Fitting an antibody to a bacterial STAS domain

Acidic side chains need water or polar partners, while hydrophobic ones favor burial. A binder must accommodate both at this largely helical site on a bacterial STAS domain-containing protein.

Target sequence: MSNFTINTEKSADIFIVRSNGYLDENGGAAVFSAVNKELPAGCNKVILNLKESPVINSQGIAQIIELSEIIVDEKGGELAFVGLSDLTYGVFKMVGLLQMGNPFESETEAIEAMRQ

Starting antibody Fv: VH: EVQLLESGGGLVQPGGSLRLSCAASGFTVNDYKMSWVRQAPGKGLEWVSSIAWIIDLKYYADSVKGRFTISRDNSKNTLYLQMNSLRAEDTAVYYCARLNRDVPGSVAYFDVWGQGTTVTVSS VL: QAVLTQPASLSASPGASASLTCTLRSGINVGLYAIYWYQQKPGSPPQYLLRYHSDSKKQQGSGVPSRFSGSKDASANAGILLISGLQSEDEADYYCMIIHWRAAVFGGGTKLTVL

Backbone model:
């Protein structure tokens, strides 16, 4: 049925979402739902690990933008992106997502940056 | 110099329509989240609508959903608000505003506002 | 019922401090929201002052004097704008704002009189 999967992890005050698959409207909605469920619990440091999601369409981009605005602008939280492909990096830069979240090569680097 | 200039306000009867324009200079509207915020006479600020990013994500206040349409025209560097089925409670000064961040990772805020254009809905 | 509630008016003397409150509706926890503040003088559009979430997550608007600061009162479920060393030019309307369910929501505004 769905070829899109999500793995989540809490590491202290940081919530990590790892996606696998195409970030279209359904994939983006799944990422959105997973993070939004945890925000009321006061976990407002978020890592989106998109290493296994190298391709995204405009509807997936819209979902990631809306989620990023909730984390950063609504909740005053912090956002990191991990494992962006060259394509995803270019798109995120163009649409202003890299103004909302910092890109890292690994979760370890993102976690270290968020705990400083 | 970054500027926003609203136009198109006026007197209109209930049920009527008006189209507001917001001409931008010194920046490209397509690069920013742009908003309309209104202020009824002697009242506070009320956010009306926003349009964001190159993909034109559109947001509306519940009070205007289905009646107002936000849009922009990149060739004219202009933001629009099409207002239909106008009501007396839509009477206000309408500001257009730009949402910006000072640095990457900071939150966005309305950093540039126009002077406003007045809409009066009266029979 | 209103998402954000501000007192309609406040008066304070020059040189004193003013504490402007922005109370969130029951069920919306101030600790989970960034609180934005805008100033509006008569005949002018609003201007951004600052945003406050916590002492480690705050931002002062460009050119905004340091005597303007934000904080929160968790027991009152409120954001606070503190203006110290009040000057006559601080007489204005002050609006708080949050982003709630992806919509910008303003408070009703507080008219600050400096006398």
């Amino acid at each position: 049925m769905s070829n899109f999967t999500i793995n989540t992890e809490k590491s202290a005050d940081i919530f990590i979402v790892r996606s696998n698959g195409y970030l279209d409207e359904n994939g983006g909605a799944a990422v959105f739902s997973a993070v939004n469920k945890e925000l009321p619990a006061g976990c407002n440091k978020v890592i989106l690990n998109l290493k296994e999601s190298p391709v995204i369409n405009s509807q997936g981009i819209a979902q990631i933008i809306e989620l990023s605005e909730i984390i950063v602008d609504e909740k005053g939280g912090e956002l990191a992106f991990v494992g962006l492909s060259d394509l995803t990096y270019g798109v995120f830069k163009m649409v202003g997502l890299l103004q909302m979240g910092n890109p890292f090569e690994s979760e370890t680097e993102a976690i270290e940056a968020m705990r400083q | 110099e970054v500027q926003l200039l609203e136009s198109g306000g006026g007197l209109v009867q209930p049920g009527g329509s008006l189209r507001l324009s917001c001409a931008a200079s010194g920046f490209t509207v397509n690069d920013y989240k742009m908003s309309w915020v209104r202020q009824a006479p002697g009242k506070g600020l009320e956010w009306v609508s926003s349009i964001a990013w190159i993909i034109d994500l559109k947001y509306y206040a519940d009070s205007v959903k289905g009646r107002f349409t936000i849009s922009r025209d990149n060739s004219k560097n202009t933001l629009y608000l099409q207002m239909n089925s106008l009501r007396a409670e839509d009477t206000a000064v309408y500001y257009c505003a730009r949402l910006n961040r000072d640095v990457p990772g900071s939150v966005a805020y309305f950093d540039v506002w126009g002077q406003g254009t007045t809409v009066t809905v009266s029979s | 019922q209103a998402v954000l509630t501000q007192p309609a008016s406040l008066s304070a003397s020059p040189g004193a401090s003013a504490s402007l409150t922005c109370t969130l509706r029951s069920g919306i926890n101030v600790g989970l929201y960034a609180i934005y503040w805008y100033q509006q003088k008569p005949g002018s559009p609003p201007q951004y002052l600052l945003r406050y979430h916590s002492d480690s997550k705050k931002q002062q608007g460009s050119g905004v004097p340091s005597r303007f600061s934000g904080s929160k009162d968790a027991s009152a479920n409120a954001g606070i704008l503190l203006i110290s060393g009040l000057q006559s030019e601080d007489e204005a309307d002050y609006y708080c704002m949050i982003i709630h369910w992806r919509a910008a929501v303003f408070g009703g505004g507080t008219k600050l009189t400096v006398l």

All structures and binding outcomes here are computed, not measured. Binder residues are marked HC (heavy chain) or LC (light chain) and numbered sequentially along each chain; unmarked residues belong to the target.

Model output for LC R102Y indicates greatly impaired binding. The original CDR-L3 arginine forms a salt bridge with Glu66, lies against Ile70 and hydrogen-bonds through its backbone to Glu74. The variant has no reliable pose, so the cause is uncertain, but a rigid aromatic ring may fit poorly here.

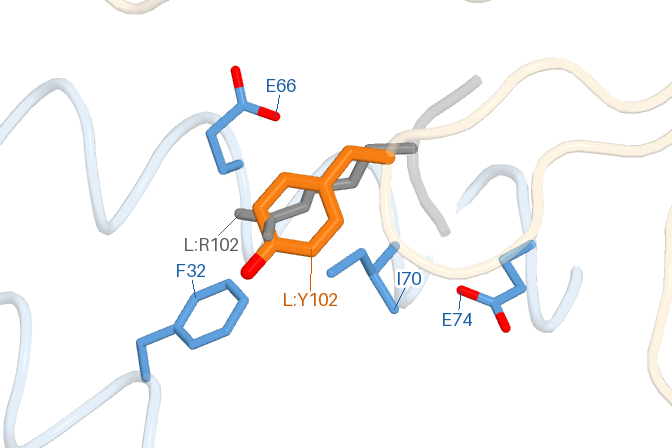
LC R102Y, old side chain gray and new orange, with target Phe32, Glu66, Ile70 and Glu74 in blue. Dashes in these pictures mark polar contacts in a single prediction; the discussion ignores those that don't recur across predictions.

Looking at HC I55D/A108R, the predicted binding verdict is strongly unfavorable. Originally, HC Ile55 touches Ala62 and the HC Ala108 backbone bonds to Asp73. The variant cannot be placed confidently; either charge beside a nonpolar surface or arginine's bulk could be responsible.

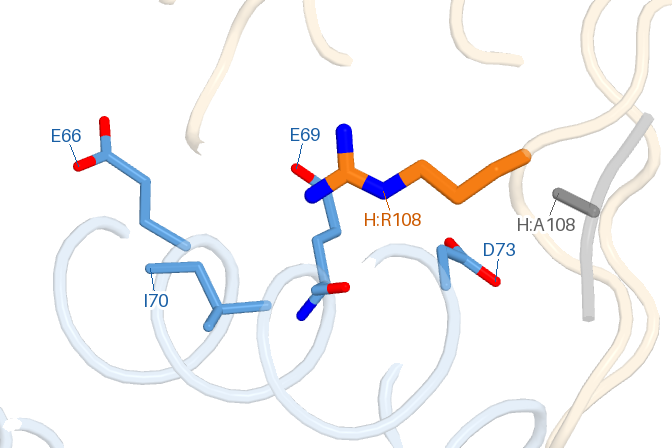
HC A108R, overlaid on the earlier pose, near Glu69 and Asp73.

With HC R101S and LC L32I/Y33M, modelled association seems to deteriorate sharply. HC Arg101 ordinarily pairs with Asp73 and rests against Gln99 and Met100, while LC Leu32 meets Pro40 and LC Tyr33 contacts Glu74 and Lys75. No dependable pose emerges, and the substitutions' effects cannot be separated.

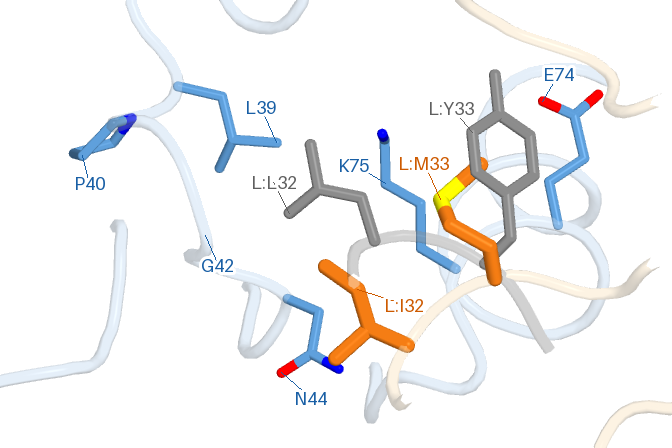
LC L32I/Y33M near Pro40, Glu74 and Lys75.

Model output for LC I99A shows much weaker binding. The isoleucine lies against Asp73 and Glu74, a reminder that charged residues also offer packing surface. Alanine may leave a gap, although its pose is unresolved.

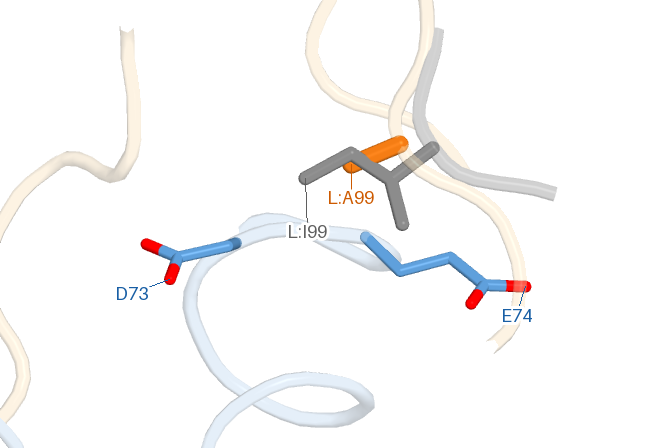
LC I99A, overlaid on the earlier pose, beside Asp73 and Glu74.

For HC R101K with LC R102Y, the computed verdict is strongly unfavorable. The arginines that pair with Asp73 and Glu66 are replaced, and no trustworthy pose results. Since LC R102Y is damaging alone, this says little about lysine.

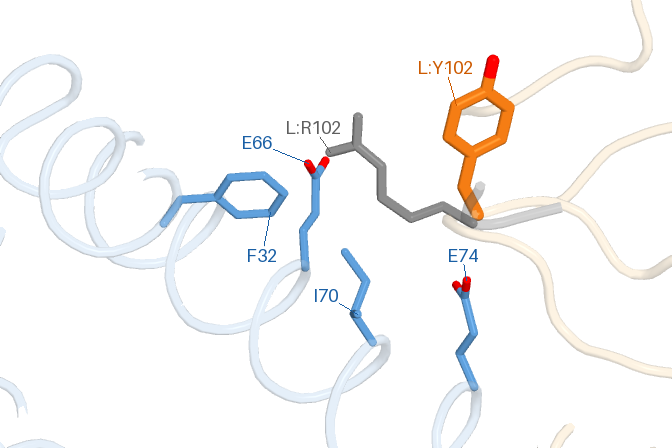
LC R102Y, overlaid on the earlier pose, near Glu66, Ile70 and Glu74.

With LC I99H, predicted association deteriorates severely, leaving the pose uncertain. Neither small alanine nor flat, polar histidine replaces isoleucine against Asp73 and Glu74, suggesting that its aliphatic shape matters.

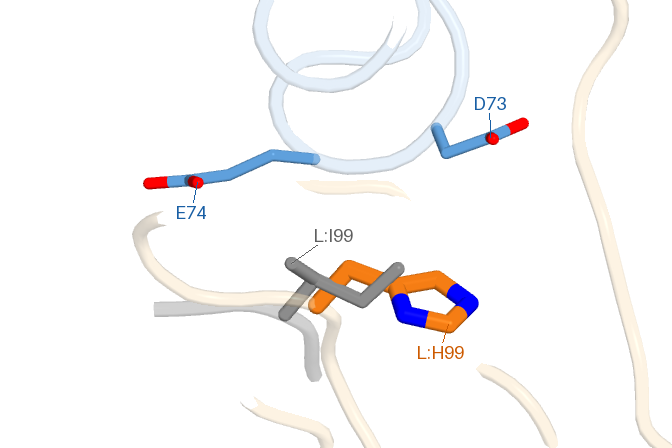
LC I99H, overlaid on the earlier pose, beside Asp73 and Glu74.

Model output for HC W53Q indicates greatly improved binding. In CDR-H2, tryptophan touches Ile65, Val95 and Met100, whereas glutamine retains only Val95. Its neighbors gain packing, however: HC Ile54 against Val95, HC Ile55 against Ile65 and HC Leu57 against Glu66. Removing the large ring may let the loop settle. This variant replaces the start as the best design so far.

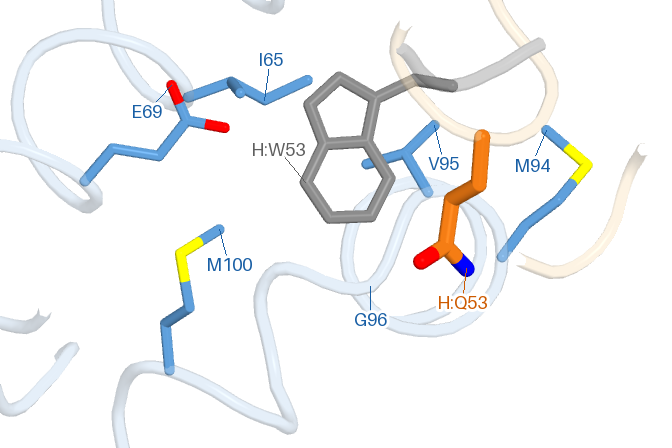
HC W53Q among Ile65, Val95 and Met100.

Looking at HC I54G with LC L32S/W101N, the predicted verdict is favorable. Glycine gives up most packing against Met94 and Val95, but HC Ile55 shifts from Ile65 to Ile61 and Val95, perhaps helped by a more flexible loop. LC position 32 remains peripheral, and LC Asn101 keeps the backbone bond to Glu74. No substitution can be credited alone, and all are carried forward.

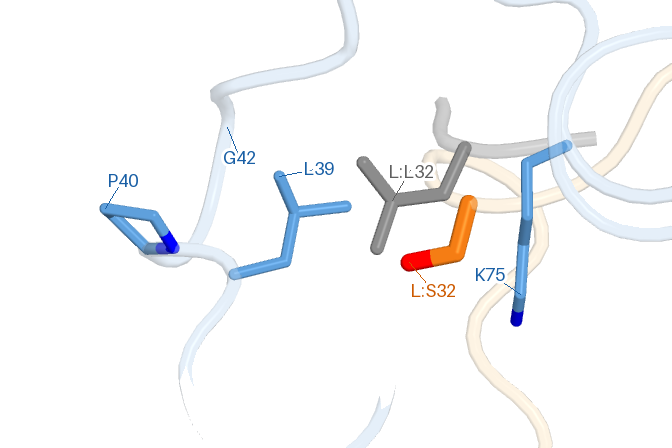
LC L32S near Leu39, Pro40 and Lys75.

With HC Q53W/I55M/A108H, modelled association seems to deteriorate greatly. Tryptophan adds packing against Gly96 and Met100, methionine reaches Ile65, and histidine engages Asp73 and Met100. Yet glutamine's hydrogen bond to the Met94 backbone disappears, as do the HC Arg101 salt bridge and the LC Tyr33 bond to Lys75. Extra packing apparently fails to repay these polar losses.

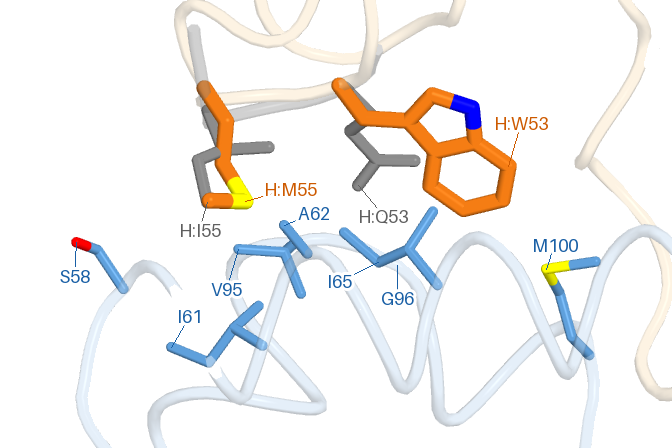
HC Q53W/I55M near Ile61, Ile65, Val95 and Met100.

Model output for HC V107P with LC A34V shows improved binding. Proline only grazes Asp73, where valine packed. In CDR-L1, however, LC Val34 makes a backbone-to-backbone bond with Glu74 that alanine lacks in the preceding design, and LC Tyr33 also bonds to Glu74. These gains may outweigh CDR-L3's lost backbone bonds to Glu74 and packing against Ile70. The pair joins the best design so far.

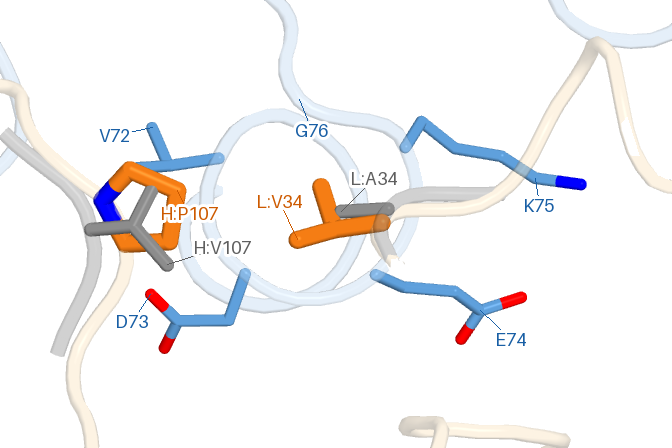
LC A34V and HC V107P beside Val72, Asp73 and Glu74.

For LC V34T/Y36N/N101K, the computed verdict is neutral. LC positions 34, 36 and 53 lose hydrogen bonds to the target backbone, while the LC Lys101 backbone bonds to Glu74 and LC Arg102 regains Ile70. The changes may offset one another, and they are not retained.

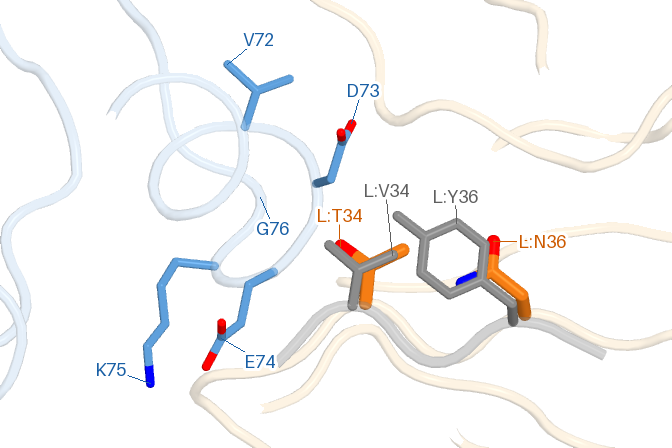
LC V34T/Y36N near Asp73, Glu74 and Gly76.

With HC L57V, predicted association seems to hold. Shorter valine keeps Ala62 but loses Ile65; elsewhere, HC Ile55 gains Ser58 and LC Lys57 loses packing against Glu78. A smaller hydrophobic residue appears adequate but offers no advantage, so leucine stays.

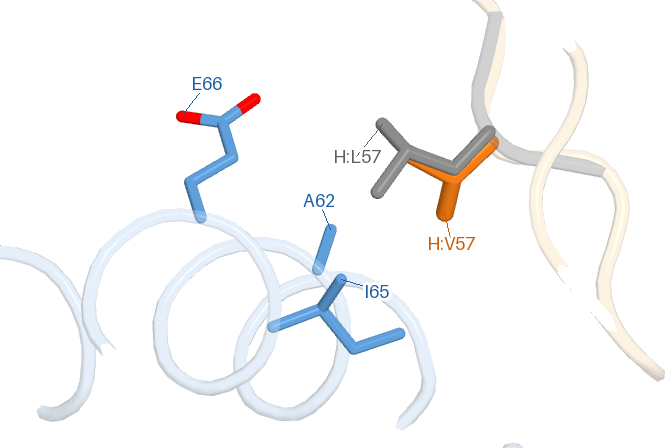
HC L57V beside Ala62, Ile65 and Glu66.

Model output for HC K33H/Q53M/R101I indicates severely impaired binding. Histidine gives up the salt bridge to Glu69, isoleucine loses that to Asp73, and methionine touches Val95 and Gly96 without bonding to Met94. Leaving these polar groups without their partners plausibly explains the combined cost.

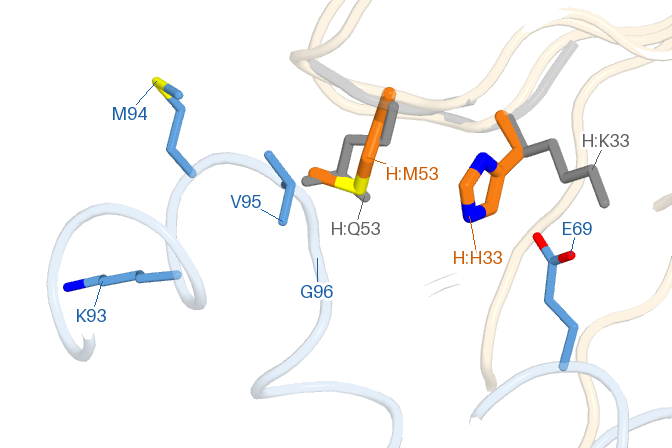
HC K33H/Q53M near Glu69, Met94 and Val95.

Looking at HC P107A with LC Y36D/R102S, the predicted verdict is neutral, and the variant is set aside. The LC Tyr36 bond to Asp73 and the Glu66 salt bridge vanish. In possible compensation, HC Ala107 meets Asp73, HC Leu57 meets Glu66 and LC Asn101 bonds to Glu74. LC Arg102 is thus replaceable here, so lost charge alone may not explain the tyrosine result.

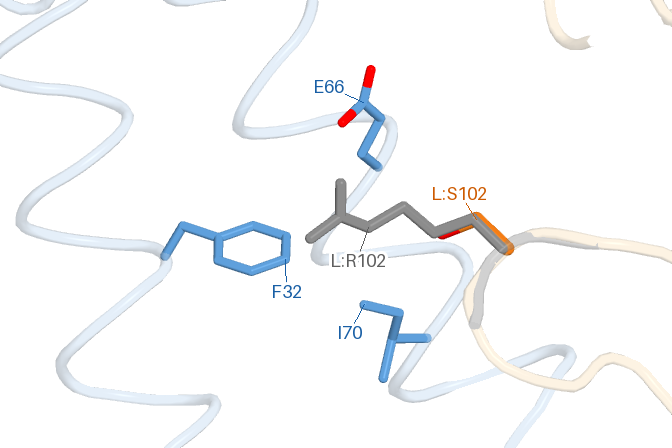
LC R102S near Phe32, Glu66 and Ile70.

With HC A108E, modelled association seems to hold. Glutamate brings negative charge close to Glu69 and Asp73, but preserves the backbone bond to Asp73 and adds packing there. Renewed CDR-L3 contacts with Ile70 and Glu74 may help balance the repulsion. Alanine is retained.

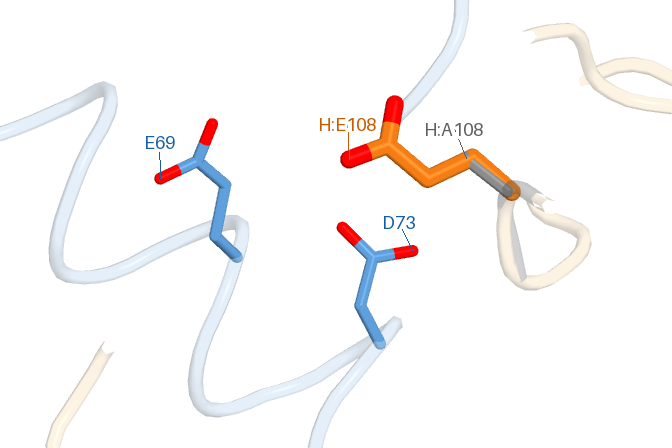
HC A108E beside Glu69 and Asp73.

The best design overall carries HC W53Q/I54G/V107P and LC L32S/A34V/W101N. It has a confidently modelled interface and is predicted to bind far better than the start.

Final sequence: VH: EVQLLESGGGLVQPGGSLRLSCAASGFTVNDYKMSWVRQAPGKGLEWVSSIAQGIDLKYYADSVKGRFTISRDNSKNTLYLQMNSLRAEDTAVYYCARLNRDVPGSPAYFDVWGQGTTVTVSS VL: QAVLTQPASLSASPGASASLTCTLRSGINVGSYVIYWYQQKPGSPPQYLLRYHSDSKKQQGSGVPSRFSGSKDASANAGILLISGLQSEDEADYYCMIIHNRAAVFGGGTKLTVL

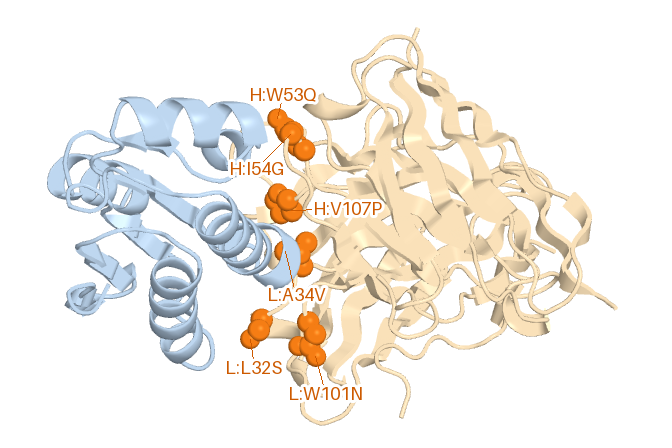
The final complex, target pale blue and binder pale orange, with substituted side chains as orange spheres.

The predictions favor positive partners for the target's acids: HC Lys33 for Glu69, HC Arg101 for Asp73 and LC Lys57 for Glu78, although none is tested alone. Around Asp73 and Glu74, they favor aliphatic LC Ile99, accompanied by hydrogen bonds from CDR-L1 and the HC Ala108 backbone. At the hydrophobic patch, they favor polar HC Gln53 reaching the Met94 backbone, with medium-sized nonpolar residues at HC positions 55 and 57 covering Ile61, Ala62, Ile65 and Val95. They argue against tryptophan at HC position 53, alanine or histidine at LC position 99, tyrosine at LC position 102, and combinations that sacrifice the salt bridge to Asp73.